The target is 60S ribosomal protein L23, from flowering plants: MSKRGRGGSAGNKFRMSLGLPVAATVNCADNTGAKNLYIISVKGIKGRLNRLPSACVGDMVMATVKKGKPDLRKKVMPAVIVRQRKPWRRKDGVFMYFEDNAGVIVNPKGEMKGSAITGPIGKECADLWPRIASAANAIV

The starting binder is a nanobody: EVQLVESGGGVVQPGGSLRLSCVASRIIVRDNLMAWYRQTPGNQRDWLATIDADDVTYYADSVKGRFTVSRDNAKNTVYLQMNSLRPEDTALYYCRDIDGDYWGQGTLVTVSS

Predicted starting complex, target first:
């Protein structure tokens, strides 16, 4: 039972606060040459009946690069959110947040296009995406 | 000024097909990230499909395999071929230039028996 009464219960998946709506722009934290990522859609595993309007750390999104190397711009690519400003509660009751919103470019399998990540990534992202976790310098 | 004009909407039975057209002026569809969205009342616009300058196409899971985006560069026109239509595809369909943030007026598609 949650101490804070936030709905949901202990189980296989812990609910996170959604901080990144469609049309948000986030920093690109990898070394591909992209400066930012514009969120076009959030990929959902529940289909459209329970479609989430926003993403959180660990979600895969479809995005485009609005600033960065020309060969990355004007394309759609998957990306995974690694940091979010909006606080969320973890299972142990600790609230977490980052100072920015950030994502990294991946292929559909979750393999990074870049080789390195600037700054920390959330543990929730690292738990879901081993290839991203391998490229991270810090997991918080 | 940039204009995107959608057409081809209408009423169709479930299982039917429609082709939507989006004629652009003052932008070149070949050079831009062109997309289709749809909207039901009270909801935000949902992304459906995109075609990029290299003719690579991208689809939302909800329409993959049923919808096809294409373009005719000579006519400066983007198309959305919609097959196997379902009642939940009923919506106002918009063409968009993602990079320029330009939208068309929308064309209504109604799928009902």
């Amino acid at each position: 039972m949650s101490k804070r009464g936030r709905g949901g219960s202990a189980g296989n998946k812990f609910r996170m606060s959604l901080g990144l709506p469609v049309a948000a722009t986030v920093n690109c934290a990898d070394n591909t040459g992209a400066k930012n990522l514009y969120i076009i859609s959030v990929k959902g595993i529940k289909g459209r009946l329970n479609r989430l309007p926003s993403a959180c750390v660990g979600d895969m999104v479809m995005a485009t690069v609005k600033k960065g190397k020309p060969d990355l711009r004007k394309k759609v690519m998957p990306a995974v959110i690694v940091r979010q400003r909006k606080p969320w509660r973890r299972k142990d009751g600790v609230f977490m947040y980052f100072e920015d919103n950030a994502g990294v470019i991946v292929n559909p399998k979750g393999e990074m296009k870049g080789s390195a990540i600037t700054g920390p990534i959330g543990k929730e992202c690292a738990d879901l995406w081993p290839r991203i976790a391998s490229a991270a310098n810090a997991i918080v | 000024e940039v204009q995107l004009v959608e057409s081809g909407g209408g009423v169709v039975q479930p299982g039917g097909s429609l082709r939507l057209s989006c004629v652009a002026s003052r932008i070149i569809v070949r050079d831009n990230l062109m997309a289709w969205y749809r909207q039901t009342p009270g909801n935000q616009r949902d992304w459906l499909a995109t075609i990029d300058a290299d003719d690579v196409t991208y689809y939302a899971d909800s329409v993959k395999g049923r919808f096809t985006v294409s373009r005719d560069n000579a006519k400066n026109t983007v198309y959305l071929q919609m097959n196997s239509l379902r009642p939940e595809d009923t919506a106002l369909y918009y063409c968009r230039d993602i990079d320029g943030d330009y939208w068309g007026q929308g064309t209504l598609v109604t799928v009902s028996s």

The site combines target strand residues Tyr38, Ile40, Ser41, Met62 and Thr64 with nearby loops, which supply Lys43, Lys66 and a run of Arg73, Lys74, Lys75 and Val76. It therefore offers both positive charge and nonpolar surface. Numbering is sequential along each chain, with no antibody scheme, and every swap is in the binder. All structures and binding effects here are inferred by computation, not measured.

In the starting design, which is our first lead, Tyr58 in CDR2 rests on the target's Val76, and Asp99 in CDR3 lies against its Lys74. What happens if we change tyrosine 58 to alanine and aspartate 99 to histidine?

Prediction: The mutant is far inferior by the score, and no reliable pose emerges. Losing either the ring or the negative charge could be responsible.

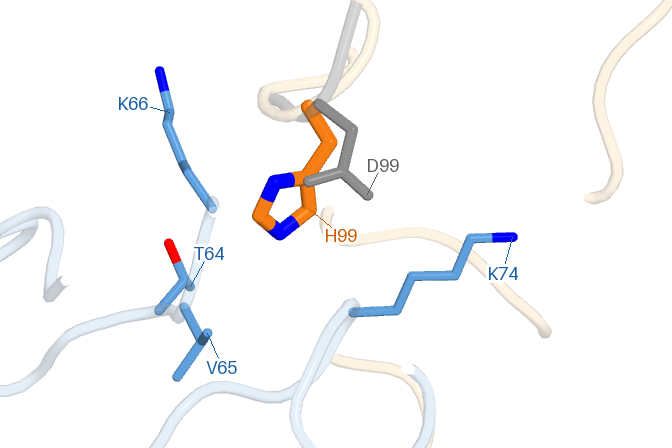
Aspartate 99 to histidine, with the old side chain gray, the new one orange, and target residues Thr64, Val65, Lys66 and Lys74 blue. Dashes in these pictures mark polar contacts in a single prediction; the text follows the consensus of the predictions, so the two can differ.

What about tyrosine 58 to aspartate alone, at that contact with the target's Val76?

Prediction: This swap is expected to hurt greatly, leaving the pose uncertain. A carboxylate is probably a poor partner for valine's hydrocarbon side chain.

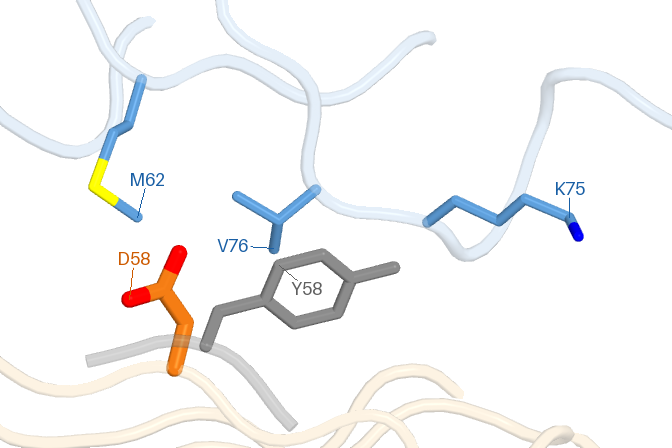
Tyrosine 58 to aspartate, with target Met62, Lys75 and Val76.

How does aspartate 99 to threonine fare, where the binder meets the target's Lys74?

Prediction: By the score it falls far below the current lead, with no dependable pose. Threonine is similar in size but neutral, which suggests that charge matters beside this basic loop.

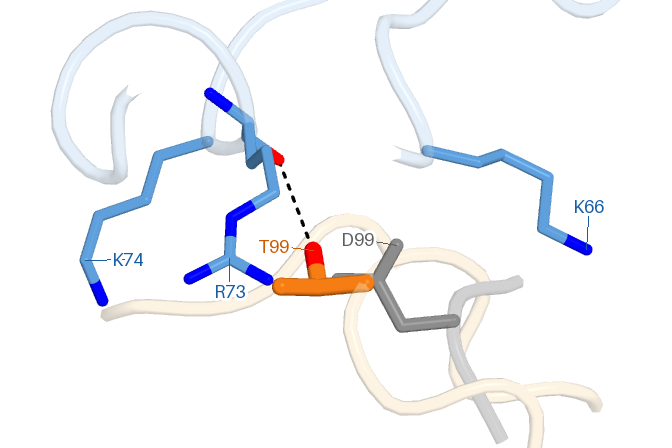
Aspartate 99 to threonine, with target Lys66, Arg73 and Lys74.

Leu33 in CDR1 nestles against the target's Thr64, Lys74, Lys75 and Val76. What follows from leucine 33 to aspartate?

Prediction: The mutant is much inferior by the score and cannot be placed with confidence. Despite the lysines, this spot seems to need nonpolar bulk, perhaps because their long stems are themselves hydrocarbon.

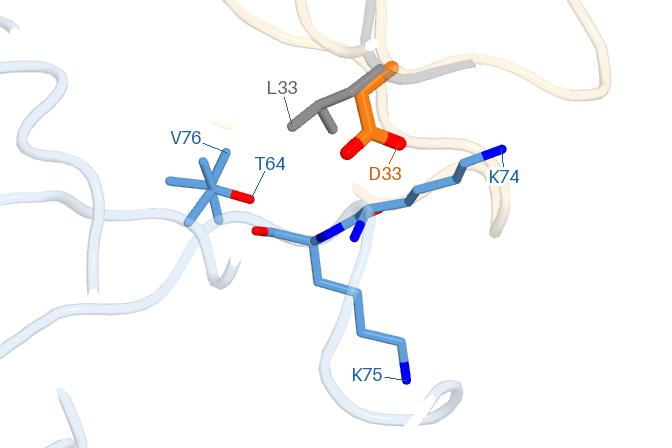
Leucine 33 to aspartate, overlaid on the lead's pose, with target Thr64, Lys74, Lys75 and Val76.

Asp31, also in CDR1, makes a backbone hydrogen bond to the target's Lys74. What does aspartate 31 to leucine do?

Prediction: It is expected to hurt badly, and no convincing pose appears. A backbone bond does not explain this side-chain preference, though the lost negative charge may contribute.

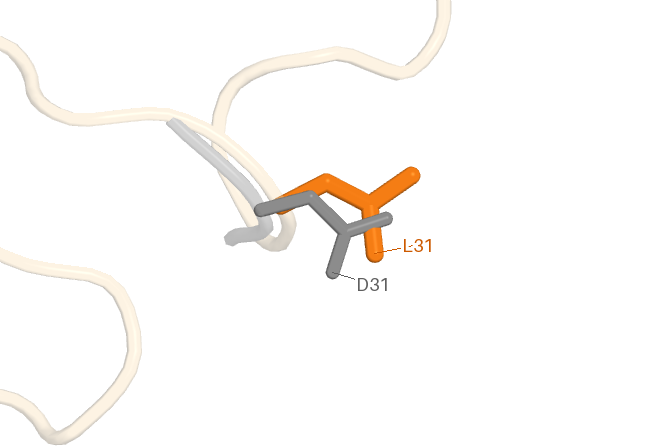
Aspartate 31 to leucine, overlaid on the lead's pose, with no target residue near enough to draw.

Back at the ring lying on the target's Val76, what comes of tyrosine 58 to threonine?

Prediction: This mutant is superior by the score and becomes the current lead. Thr58 still touches Val76, and the binder's framework Asp61 gains a salt bridge to the target's Lys43. Threonine may keep enough nonpolar surface, without aspartate's charge, while letting the binder settle differently.

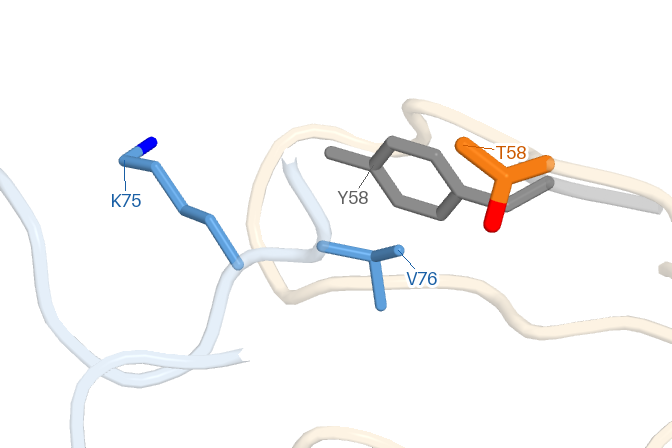
Tyrosine 58 to threonine, with target Lys75 and Val76.

Neither Ala53 nor Thr57, both in CDR2, holds a steady contact with the target. What if we change alanine 53 to valine and threonine 57 to isoleucine?

Prediction: The pair is expected to help, and both swaps are carried forward. Val53 reaches the target's Lys74, while Ile57 has no lasting partner. The binder's Asp52 now lies against Lys75 and its Asp99 forms a salt bridge with Arg73, although Thr58 leaves Val76. Valine's added packing is a plausible cause, but neither swap is tested alone.

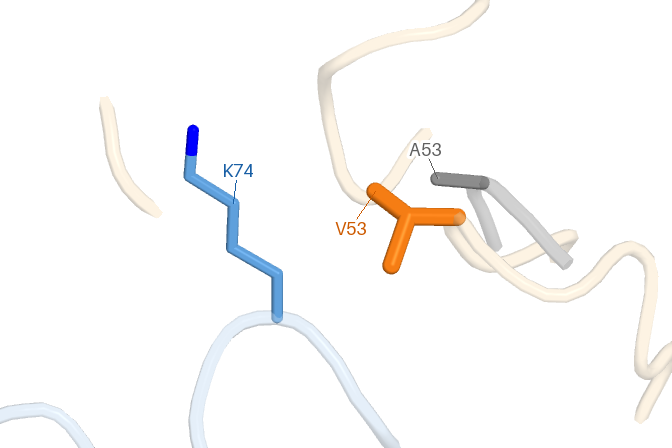
Alanine 53 to valine, with target Lys74.

In this lead, Leu33 touches the target's Lys74, Lys75 and Val76. How does leucine 33 to aspartate do in the new setting?

Prediction: Again it is far inferior by the score, without a trustworthy pose. The CDR2 changes apparently do not relieve the need for leucine's packing.

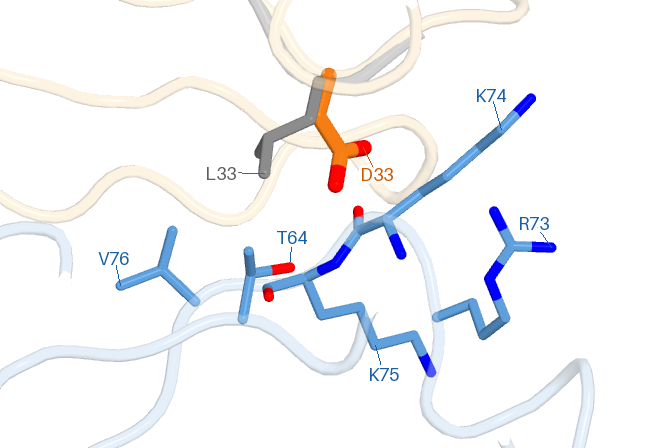
Leucine 33 to aspartate, overlaid on the lead's pose, with target Thr64 and Arg73 through Val76.

And leucine 33 to threonine, against the same three target residues?

Prediction: This is expected to hurt severely. Thr33 trades its packing for a hydrogen bond to the backbone of the target's Lys74. The binder's Asp52 bonds to the Val76 backbone, Asp54 meets Lys75 and Ile98 meets Ile40, but Asp99 loses its bridge to Arg73. The added contacts seem unable to replace a well-fitted nonpolar side chain.

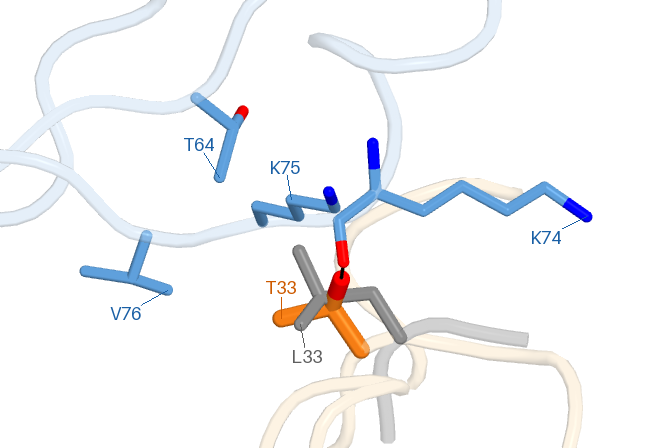
Leucine 33 to threonine, with target Thr64, Lys74, Lys75 and Val76.

Asn32 in CDR1 only grazes the target's Lys74. Where does asparagine 32 to isoleucine leave us?

Prediction: The mutant is inferior by the score. Ile32 finds no steady partner, and the bridge from the binder's Asp99 to the target's Arg73 disappears. Asparagine may support the shape of the binding loops.

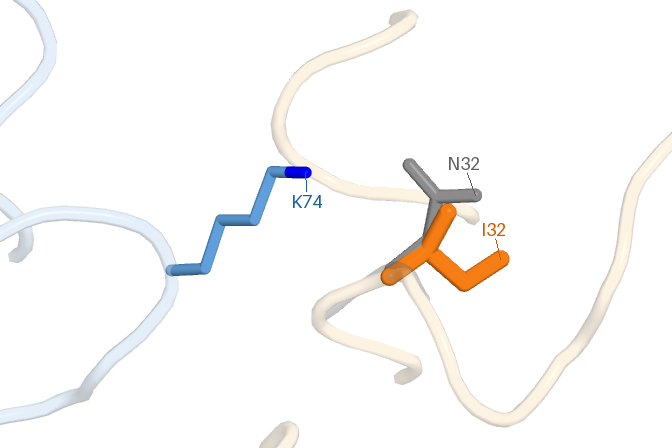
Asparagine 32 to isoleucine, with target Lys74.

The binder's Asp52 lies against the target's Lys75, and Ile98 in CDR3 makes a backbone hydrogen bond to its Lys66. What do we get from aspartate 52 to tyrosine with isoleucine 98 to threonine?

Prediction: Together they are expected to hurt greatly, and the pose is unresolved. Tyrosine might crowd the target loop, or threonine might unsettle CDR3, but we cannot separate the two.

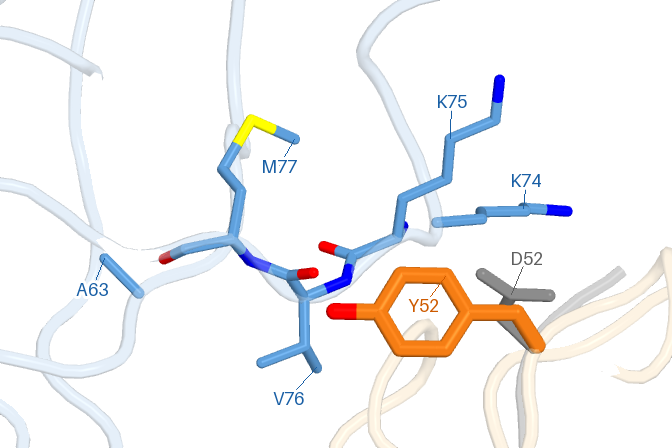
Aspartate 52 to tyrosine, overlaid on the lead's pose, with target Ala63, Lys74, Lys75, Val76 and Met77.

Leu33 and Asp52 both touch the target's Lys75, with Leu33 also covering Lys74 and Val76. What about leucine 33 to asparagine plus aspartate 52 to glutamate?

Prediction: The score puts this mutant far behind the current lead, and it has no credible pose. A polar residue at 33 could be reason enough, so glutamate's own effect stays unknown.

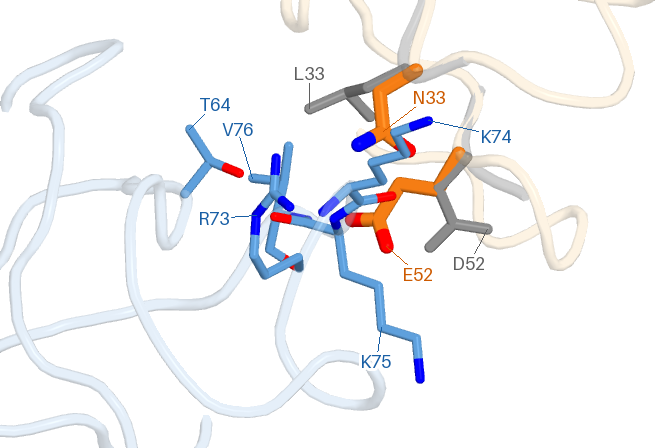
Leucine 33 to asparagine and aspartate 52 to glutamate, overlaid on the lead's pose, with target Thr64 and Arg73 through Val76.

How about leucine 33 to glutamate alone, facing the target's Lys74, Lys75 and Val76?

Prediction: It too is much inferior by the score, with no settled pose. Glutamate reaches farther than aspartate, but probably still puts charge where nonpolar contact is needed.

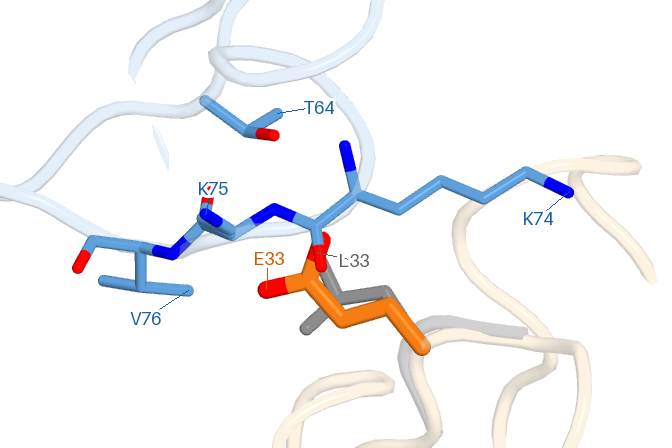
Leucine 33 to glutamate, overlaid on the lead's pose, with target Thr64, Lys74, Lys75 and Val76.

Thr50 in CDR2 also presses on the target's Val76. What is the effect of threonine 50 to alanine?

Prediction: The swap is expected to help, making this mutant the current lead. Ala50 merely brushes Val76, but the binder's Thr58 regains that contact and its Asp99 adds a salt bridge to Lys66, while its framework Trp47 leaves Ser41. A smaller side chain may give neighboring residues room to fit better.

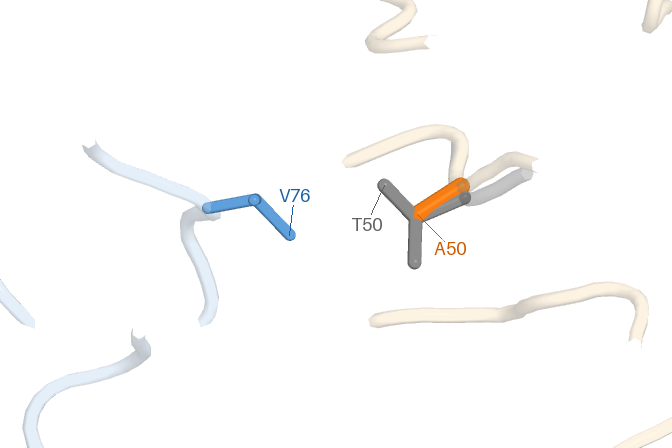
Threonine 50 to alanine, with target Val76.

Asp31 still bonds through its backbone to the target's Lys74, and Leu33 still covers Lys74, Lys75 and Val76. What happens with aspartate 31 to serine and leucine 33 to alanine?

Prediction: This mutant is far inferior by the score. Ser31 scarcely reaches Lys74, and Ala33 keeps only that lysine. The binder's Val53 and Asp54 pick up Lys75 and Trp47 returns to Ser41, but Thr58 slips off Val76. Alanine is probably too small, although serine may share the blame.

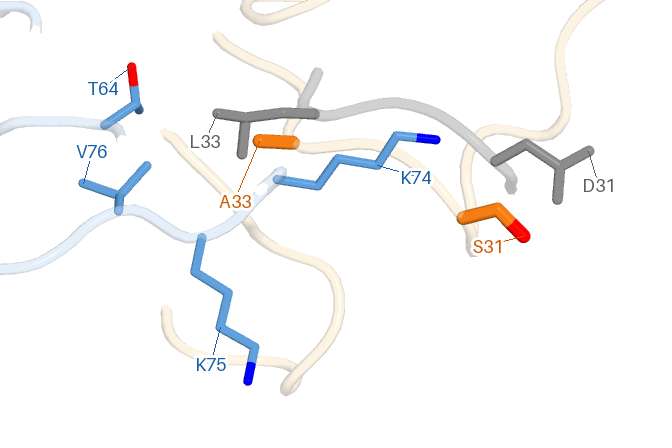
Leucine 33 to alanine and aspartate 31 to serine, with target Thr64, Lys74, Lys75 and Val76.

The binder's Asp99 now forms salt bridges with the target's Lys66 and Arg73. What does aspartate 99 to phenylalanine bring?

Prediction: It is expected to hurt heavily. The binder adopts a different pose, in which Phe99 only skims the target's Ser41 and Met62. A neutral ring cannot make those bridges, which likely help to orient the nanobody.

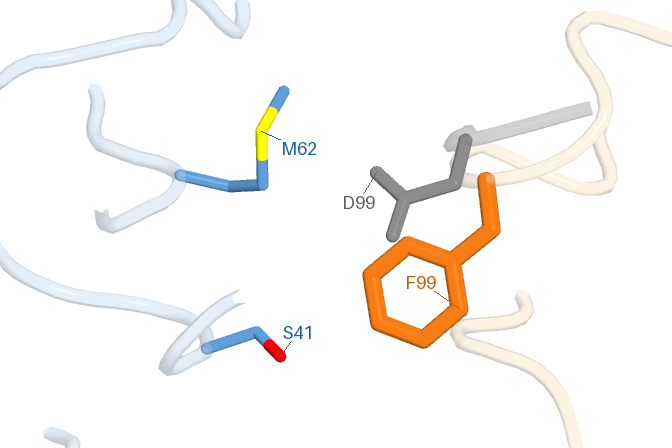
Aspartate 99 to phenylalanine, with the old binder overlaid on the new pose, and target Ser41 and Met62.

The best design overall carries threonine 50 to alanine, alanine 53 to valine, threonine 57 to isoleucine and tyrosine 58 to threonine. It is far superior to the start by the score, and its interface is predicted with confidence.

Its sequence is: EVQLVESGGGVVQPGGSLRLSCVASRIIVRDNLMAWYRQTPGNQRDWLAAIDVDDVITYADSVKGRFTVSRDNAKNTVYLQMNSLRPEDTALYYCRDIDGDYWGQGTLVTVSS

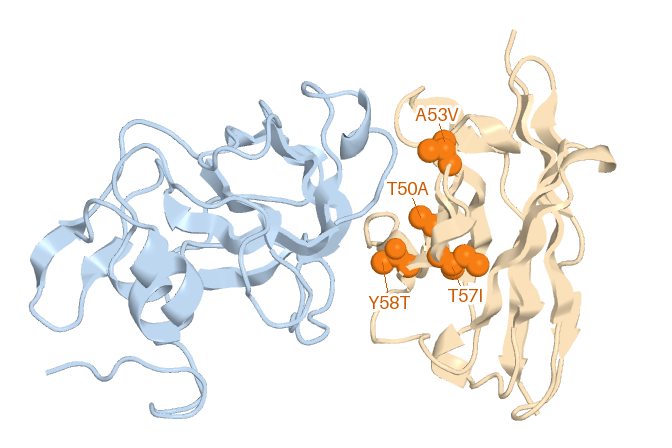
The whole final complex, with the target pale blue, the binder pale orange, and side chains that differ from the start as orange spheres.

So what does this target want? The predictions favor nonpolar packing against its Lys74, Lys75 and Val76, centered on the binder's Leu33. In CDR2 they favor modest, uncharged side chains at 50 and 58, with Ala50 and Thr58 beside Val76, plus Val53 on Lys74, supported only in combination with Ile57.

Around that core they favor acids. The binder's Asp99 bridges the target's Lys66 and Arg73, and Asp31 is worth keeping near Lys74. The final model also places Asp52 against Lys75, with salt bridges from Asp54 to Lys75 and from Asp61 to Lys43. Further support comes from the binder's Trp47 on Ile40 and Met62, Gln44 on Leu52 and Pro53, Arg96 bonding to Tyr38, and Ile98's backbone bond to Lys66, though none of these is tested alone.

The predictions argue against polar or charged residues at 33, and probably very small ones, as well as aspartate at 58, neutral residues at 99, leucine at 31 and isoleucine at 32. Even on this positively charged site, they favor acids only where the nonpolar core stays intact.